# Fitting an antibody around an arginine

An arginine sits on a helix at the heart of this binding site, with acidic and oily residues for neighbors. Its long side chain offers both a stalk to lean against and a charged tip for hydrogen bonding. It belongs to our target, a DUF2508 domain-containing protein from Eubacteriales, and the binder is an antibody Fv. Every structure here is computed, and every gain, loss or tie is an estimate rather than a measurement.

The target, possibly a single domain of the protein: MLKKLLNRPTGYETRAISFRREYAELTDRLETIRTNFDNVSDESVIDALIYEENAVLCRLSALYRKARESGIRLEFPDEFSIK

The starting design: VH: QVQLQESGPGLVKPSETLSLTCTVSGGSIRGGSAAWGWIRQPPGKGLEWIGSIYASGSTNYNPSLKSRVTISVDTSKNQFSLKMNSMTAADTAVYYCARGQPFVGFFNPDEQPLYFDYWGQGTLVTVSS VL: QSALTQPPSVSGAPGQRVAISCTGSSANIGGGNAVHWYQQLPRTAPKLLIYGSSRRYSGVPDRFSGSQSGTSASLVITGLQPEDEADYFCQSYDSSLSAQVFGTGTKVTVL

Predicted complex (target, then binder):
Amino acid sequence: MLKKLLNRPTGYETRAISFRREYAELTDRLETIRTNFDNVSDESVIDALIYEENAVLCRLSALYRKARESGIRLEFPDEFSIK
Amino acid sequence: QVQLQESGPGLVKPSETLSLTCTVSGGSIRGGSAAWGWIRQPPGKGLEWIGSIYASGSTNYNPSLKSRVTISVDTSKNQFSLKMNSMTAADTAVYYCARGQPFVGFFNPDEQPLYFDYWGQGTLVTVSS
Amino acid sequence: QSALTQPPSVSGAPGQRVAISCTGSSANIGGGNAVHWYQQLPRTAPKLLIYGSSRRYSGVPDRFSGSQSGTSASLVITGLQPEDEADYFCQSYDSSLSAQVFGTGTKVTVL
Repeated sequence: MLKKLLNRPTGYETRAISFRREYAELTDRLETIRTNFDNVSDESVIDALIYEENAVLCRLSALYRKARESGIRLEFPDEFSIK
Repeated sequence: QVQLQESGPGLVKPSETLSLTCTVSGGSIRGGSAAWGWIRQPPGKGLEWIGSIYASGSTNYNPSLKSRVTISVDTSKNQFSLKMNSMTAADTAVYYCARGQPFVGFFNPDEQPLYFDYWGQGTLVTVSS
Repeated sequence: QSALTQPPSVSGAPGQRVAISCTGSSANIGGGNAVHWYQQLPRTAPKLLIYGSSRRYSGVPDRFSGSQSGTSASLVITGLQPEDEADYFCQSYDSSLSAQVFGTGTKVTVL
């Protein structure tokens, strides 16, 4: 009841939403990059994909460290439990 | 589609050296940041990571096996290999090669977490006189 | 002593839900390392199901889902099918062992 009266997310809730959104974005991009690796043979394109992959992996590592330091878990919301 | 195939002898005598080769087809060992791994499974038991190698030749080994394991890569043949010295009956297992993908990028090549997205069919290695 | 412990077996009727736990420590799952899941059908190689704790690998049905909390992870199979009868392994990285580590394995039986 008190939370309904305040009607705003906490600092933890705001950070958790942001971290989970970035996690989903980074993992989607990683999957795309790795699919592209499987479909390309041009050495210049391969080199570009390697740099992009490393950047995503670095951001994932940074996100995991920040989430761990903040006590935030990078669990996906259970969209099936909306009901 | 990337495919991996193990080859080598299925029978090794005690104290001798196991030598296995994994041939990669449908893709290149030089493609991406993959770590090419060896994983074994004793009959009816669980999986044990032996080690991995990058196209650069950089290796990571399971410290419990490191003293007797060497993994090498030949990018021109699109192959990587396992040598394991001083084989005993306890080393009888199915040996898999697999492609490991970094998931969370720790910039420490000795501590790279991996998941394994392609596996060979496995080859049984029996250690017996 | 295994770094990642799983129940030896779980069972369910077709259409039901089963869950497989993977219990680790602060050196692996509790340290923030992702958990990956593999299905091993009889006499075949493992196949990747879930990577990054919750991402389904390409071609994996959406009745498979994964999660991670604390020092543990879970694989959930809903709508259990006869073809899901297999061994399931979790996997992570353990910083104290400096190794990729696999769970003890769980046999799923479809009744």

H: and L: mark the antibody's heavy and light chains, and unprefixed residues, such as that arginine, Arg34, are the target's. Numbering runs sequentially along each chain, without an antibody numbering scheme. Each trial modifies, and is compared with, the best design so far.

## Trial 1: CDR-H3 and CDR-L2

H:p.Gln101Lys + L:p.Gly52Met + L:p.Arg55Asn is expected to reduce affinity and is dropped. In the starting design, H:Gln101 rests against Arg34, the L:Gly52 backbone hydrogen-bonds to Tyr23, and L:Arg55 forms salt bridges with Asp28 and Glu31. The variant cannot be placed reliably, so its contacts are unknown. Lysine may repel Arg34, methionine may crowd Tyr23, and asparagine may be too short to reach the acids.

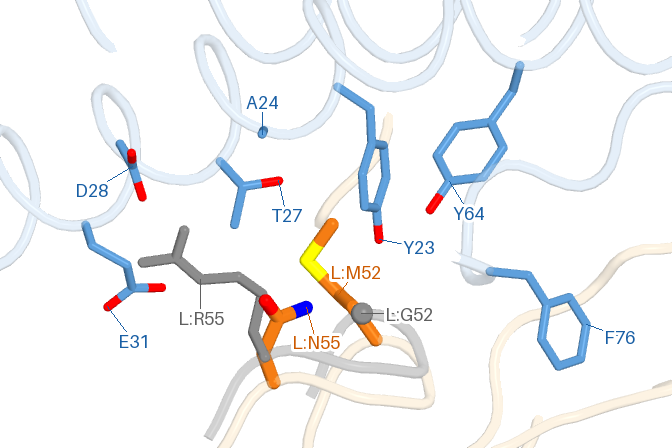
L:p.Arg55Asn and L:p.Gly52Met near Tyr23, Asp28 and Glu31, with old side chains gray, new ones orange and target residues blue. The close-ups each come from a single predicted structure, whose polar contacts are dashed; only those that persist from model to model count as bonds in the text.

## Trial 2: A serine and two glycines

For H:p.Ser33Asn + H:p.Gly105Tyr + L:p.Gly32Leu, the predicted effect is strongly negative. H:Ser33 in CDR-H1 normally hydrogen-bonds to Glu53, the H:Gly105 backbone bonds to Leu57 and Ser61, and L:Gly32 in CDR-L1 grazes Tyr64. No dependable binding geometry emerges. Large side chains may not fit where glycines approach the helix, though the substitutions cannot be judged separately.

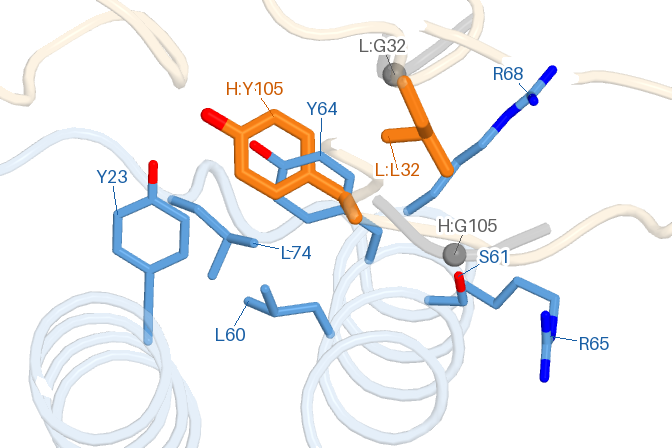
H:p.Gly105Tyr and L:p.Gly32Leu near Ser61 and Tyr64, overlaid on the earlier design's pose.

## Trial 3: Adding charges

H:p.Gly31Ala + H:p.Gln101Lys + L:p.Gln100Glu is expected to reduce affinity, and the variant's position is uncertain. H:Gly31 only brushes Phe37, and L:Gln100 in CDR-L3 has no consistent contact to lose. The lysine is shared with trial 1, which supports, without proving, the idea that positive charge is unwelcome beside Arg34.

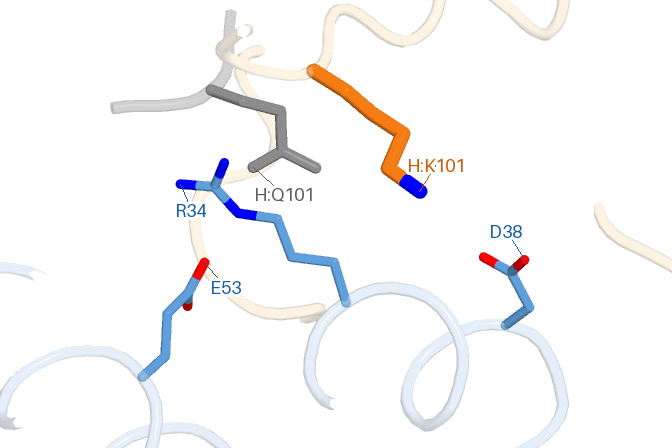
H:p.Gln101Lys with Arg34, Asp38 and Glu53.

## Trial 4: Aromatic to aliphatic

The predicted effect of H:p.Phe103Leu + L:p.Tyr51Ile is large and negative. H:Phe103 lies against Tyr23, Thr27 and Leu30, while the framework residue L:Tyr51 just reaches Glu31. The variant yields no trustworthy complex. Both replacements are hydrophobic, but this surface may need the breadth of a flat ring.

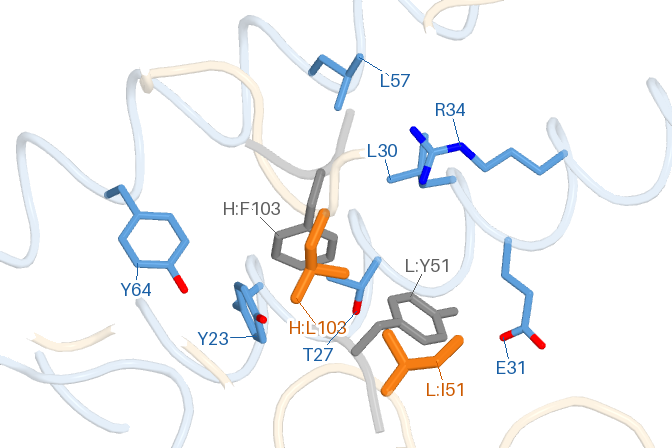
H:p.Phe103Leu and L:p.Tyr51Ile near Tyr23, Thr27, Leu30 and Glu31.

## Trial 5: Larger rings at Arg34

H:p.Gln101Tyr + H:p.Tyr115Trp is expected to reduce affinity sharply, with no reliable pose to inspect. Both original CDR-H3 residues meet Arg34, the glutamine by packing and the tyrosine by a hydrogen bond. Aromatic rings often stack well with arginine, but tryptophan lacks the tyrosine's hydroxyl, and the added bulk may crowd this spot.

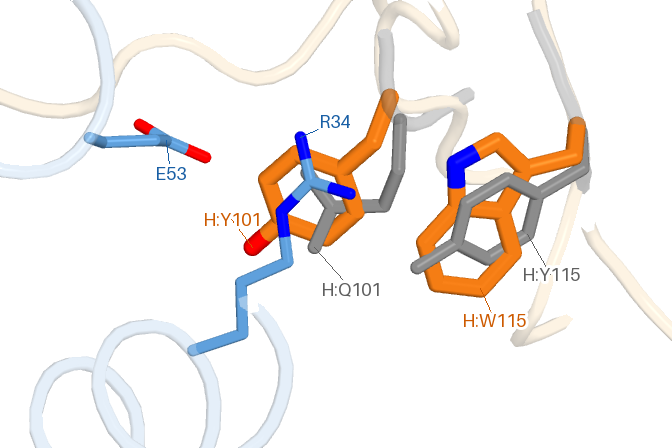
H:p.Gln101Tyr and H:p.Tyr115Trp around Arg34, superimposed on the earlier design's pose.

## Trial 6: A proline and a tyrosine

With H:p.Pro102Gly + H:p.Tyr115Ile, the predicted effect is strongly negative, and the binding mode is unresolved. H:Pro102 hydrogen-bonds to Arg34 through its backbone and presses on Leu57. Glycine probably loosens the loop, while isoleucine cannot supply the H:Tyr115 hydrogen bond. As in trial 5, losing that hydroxyl is a suspect.

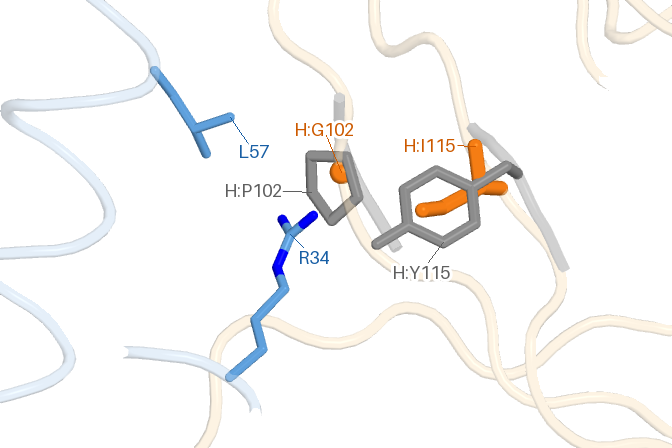
H:p.Pro102Gly and H:p.Tyr115Ile with Arg34 and Leu57, shown on the earlier design's pose.

## Trial 7: Acids for glycines

H:p.Gly31Glu + L:p.Gly32Asp is expected to reduce affinity greatly. These glycines make only glancing contact, with Phe37 and Tyr64 respectively, which does little to explain the loss, and the variant has no credible placement. Perhaps the loops need glycine's backbone freedom or small size. The starting design is still the best design so far.

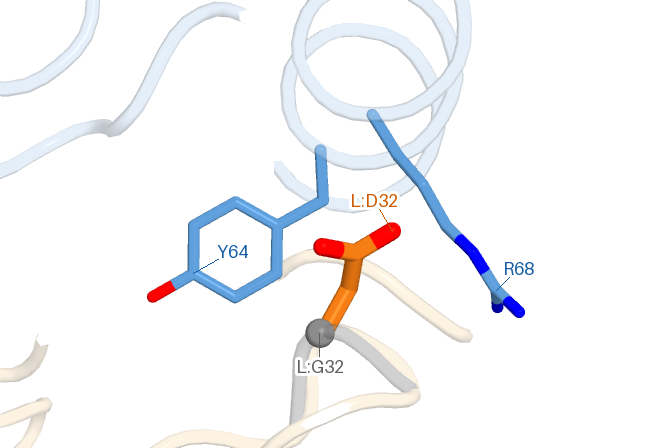
L:p.Gly32Asp near Tyr64 and Arg68, overlaid on the earlier design's pose.

## Trial 8: CDR-H1 and CDR-L2

H:p.Ser33Asn + L:p.Tyr57His is expected to enhance affinity, and both substitutions are carried forward. Where serine bonded to Glu53, H:Asn33 hydrogen-bonds to Glu53 and Asn54 and also leans on Glu53. Its longer amide, both donor and acceptor, seems suited to this polar pair. L:His57 lightly touches Glu31, whereas the tyrosine had no steady partner.

The gain comes despite losing the L:Arg55 salt bridge to Glu31, the H:Gly105 bond to Ser61 and H:Phe107 packing on Cys58. Credit cannot be divided, but the asparagine now looks an unlikely culprit in trial 2.

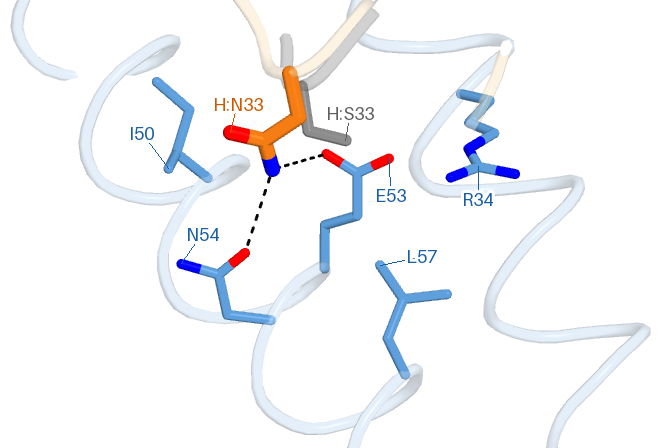
H:p.Ser33Asn with Glu53 and Asn54.

## Trial 9: Enlarging small residues

The predicted effect of H:p.Gly105Ile + L:p.Gly30Phe + L:p.Ser53Thr is strongly negative, so the trial 8 design stays. Neither glycine has a persistent contact in that design, and L:Ser53 only skims Tyr23. The contacts offer no explanation, and the variant cannot be positioned with confidence. As in trial 2, a bulky residue replacing H:Gly105 may distort CDR-H3.

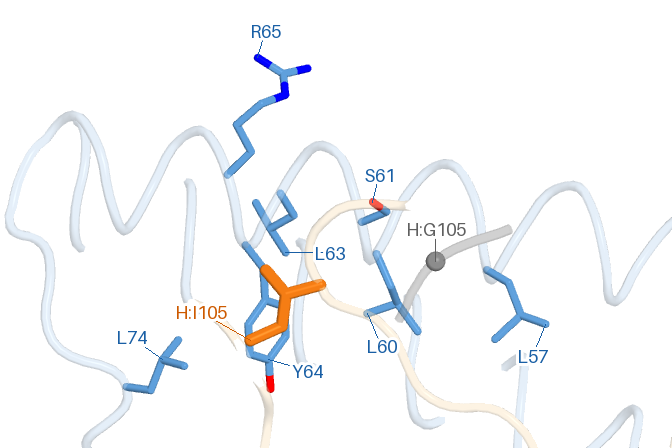
H:p.Gly105Ile near Leu57, Ser61 and Tyr64, superimposed on the earlier design's pose.

## Trial 10: Moving a histidine

H:p.Asn33His + H:p.Phe107Ile + L:p.His57Tyr is expected to reduce affinity and is set aside. H:His33 keeps hydrogen bonding to Glu53 and packs against Ile50, but loses Asn54. H:Ile107 gains packing on Ser61, and the L:Arg55 salt bridge to Glu31 returns, while L:Tyr57 gives up the histidine's light touch on that acid. The Asn54 bond or L:His57 may be worth more than the added contacts.

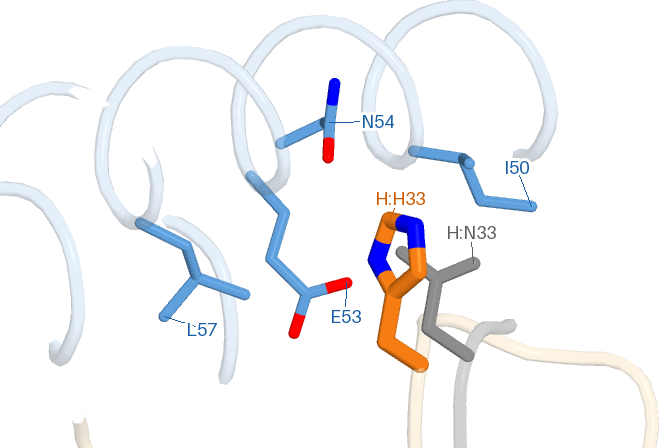
H:p.Asn33His with Ile50, Glu53 and Asn54.

## Trial 11: Loops and framework

For H:p.Phe106Pro + L:p.Tyr51Trp + L:p.Arg56Lys, the predicted effect is positive, giving a new best design so far. L:Tyr51 had been hydrogen-bonding to Glu31, and L:Trp51 instead spreads across Thr27, Leu30 and Glu31. A broad ring plausibly suits this helix face, consistent with the loss that accompanied isoleucine in trial 4.

H:Pro106 grazes Tyr64 and Arg68, where phenylalanine had no lasting contact, and may stiffen the loop. L:Lys56 trades a bond to the Ile82 backbone for a faint contact with Glu31. Elsewhere, L:Arg55 regains its Glu31 salt bridge and L:Ser69 loses a bond to Arg73. Any of the substitutions could contribute.

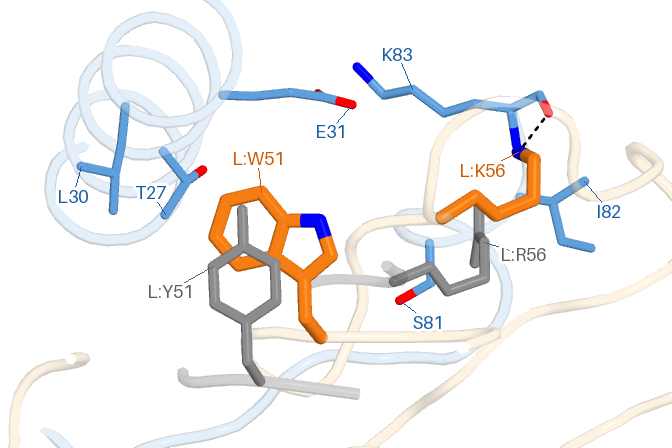
L:p.Tyr51Trp and L:p.Arg56Lys with Thr27, Leu30, Glu31 and Ile82.

## Trial 12: Facing the acidic patch

L:p.Arg55His is expected to enhance affinity and is kept. Because it comes alone, the gain is its own. Arginine formed salt bridges with Asp28 and Glu31 and bonded to the Ala24 backbone. Histidine both packs against and hydrogen-bonds to Thr27, Asp28 and Glu31.

Around it, L:Trp51, L:His57 and the L:Ser58 backbone all gain hydrogen bonds to Glu31. The compact ring may let its neighbors settle closer, and exposed salt bridges are often worth less than they look. Shortness and polarity may not suffice, since asparagine here was part of the loss in trial 1.

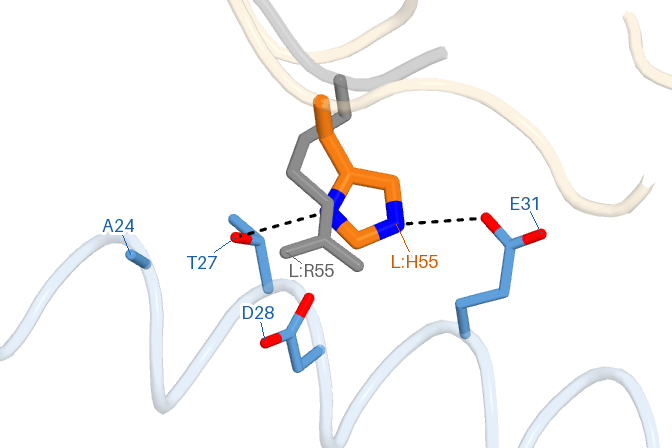
L:p.Arg55His with Thr27, Asp28 and Glu31.

## Trial 13: Returning to CDR-H3

The predicted effect of H:p.Gln101Tyr + H:p.Asn108Ile is negative, and neither is retained. H:Tyr101 rests on Arg34 as glutamine did, and neither residue at H:108 engages the target consistently. H:Arg30 gains a salt bridge to Glu43, but H:Val104 loses its packing on Leu60. A shift in the loop may be responsible.

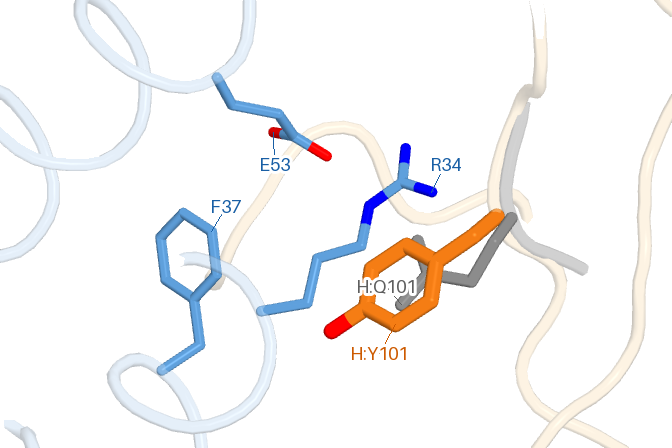
H:p.Gln101Tyr with Arg34, Phe37 and Glu53.

## Trial 14: Exchanging packing residues

H:p.Val104Pro + L:p.Trp51Tyr is expected to leave affinity about unchanged, so the trial 12 design stands. Valine packs against Leu60 and Tyr64, whereas proline meets Leu57, Leu60 and Ser61. L:Tyr51 keeps Thr27 and Glu31 but loses Leu30. Farther out, L:Ser69 and L:Gly70 gain bonds to Glu75 as L:Gln68 stops packing on Phe76. Both replacements may be tolerated, or their effects may cancel.

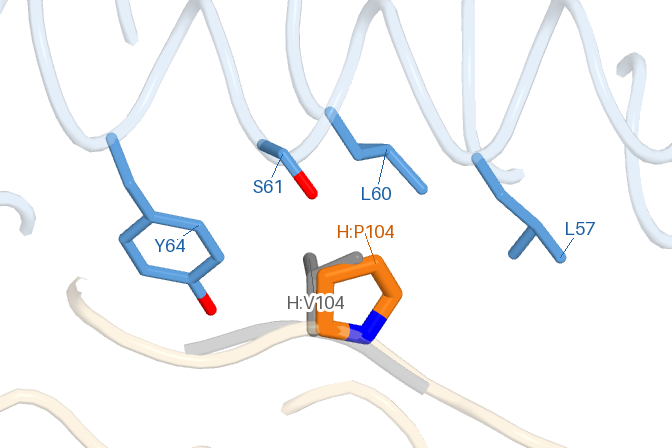
H:p.Val104Pro with Leu57, Leu60, Ser61 and Tyr64.

## Trial 15: Two CDR-L2 serines

The predicted effect of L:p.Ser54Glu + L:p.Ser58Phe is roughly neutral, and the pair is not adopted. Where serine brushed Tyr23 and Phe76, L:Glu54 forms a salt bridge with Arg20 and packs on Phe76. L:Phe58 preserves the backbone bond to Glu31, and L:Ser69 gains a bond to Glu75. However, L:Trp51 and L:His57 lose their hydrogen bonds to Glu31, which may offset those gains.

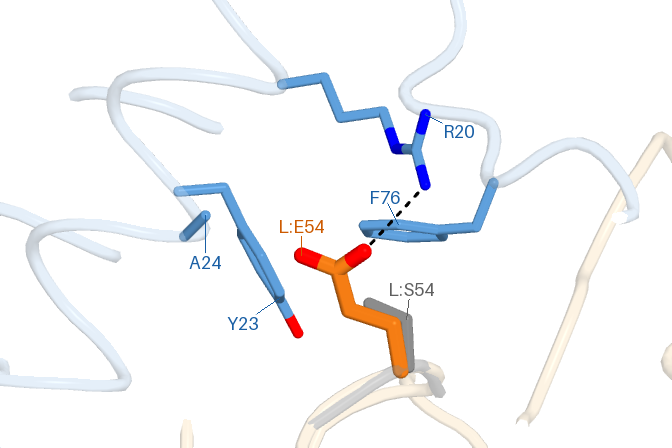
L:p.Ser54Glu with Arg20, Tyr23 and Phe76.

## What this target wants

The overall best is the trial 12 design, carrying H:p.Ser33Asn + H:p.Phe106Pro + L:p.Tyr51Trp + L:p.Arg55His + L:p.Arg56Lys + L:p.Tyr57His. Its interface is modelled with confidence, and it is expected to enhance affinity greatly over the start.

The final design: VH: QVQLQESGPGLVKPSETLSLTCTVSGGSIRGGNAAWGWIRQPPGKGLEWIGSIYASGSTNYNPSLKSRVTISVDTSKNQFSLKMNSMTAADTAVYYCARGQPFVGPFNPDEQPLYFDYWGQGTLVTVSS VL: QSALTQPPSVSGAPGQRVAISCTGSSANIGGGNAVHWYQQLPRTAPKLLIWGSSHKHSGVPDRFSGSQSGTSASLVITGLQPEDEADYFCQSYDSSLSAQVFGTGTKVTVL

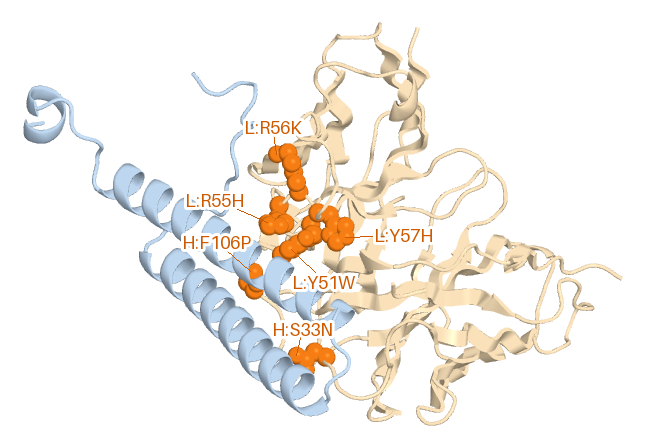
The final complex, with the target pale blue, the binder pale orange and side chains that differ from the start as orange spheres.

At Thr27, Asp28 and Glu31, the predictions favor rings that both pack and hydrogen-bond: histidine at L:55, the only substitution tested alone, supported by L:His57 and tryptophan or tyrosine at L:51. Around Arg34, they favor keeping the neutral H:Gln101, the rigid H:Pro102 and the hydroxyl of H:Tyr115, with H:Arg99 pairing with Asp38 nearby.

The modelled hydrophobic contacts call for an aromatic H:Phe103 against Tyr23, Thr27, Leu30 and Leu60, and a compact nonpolar residue at H:104. An amide at H:33 suits Glu53 and Asn54, while the light-chain framework rests on the target's loop from Phe76 to Phe80.

The predictions argue against replacing loop glycines with bulky or acidic residues, putting lysine or tyrosine at H:101, and swapping the rings at H:103, H:115 and L:51 for aliphatic side chains. These warnings all come from combined substitutions, so they apply less certainly to any one position.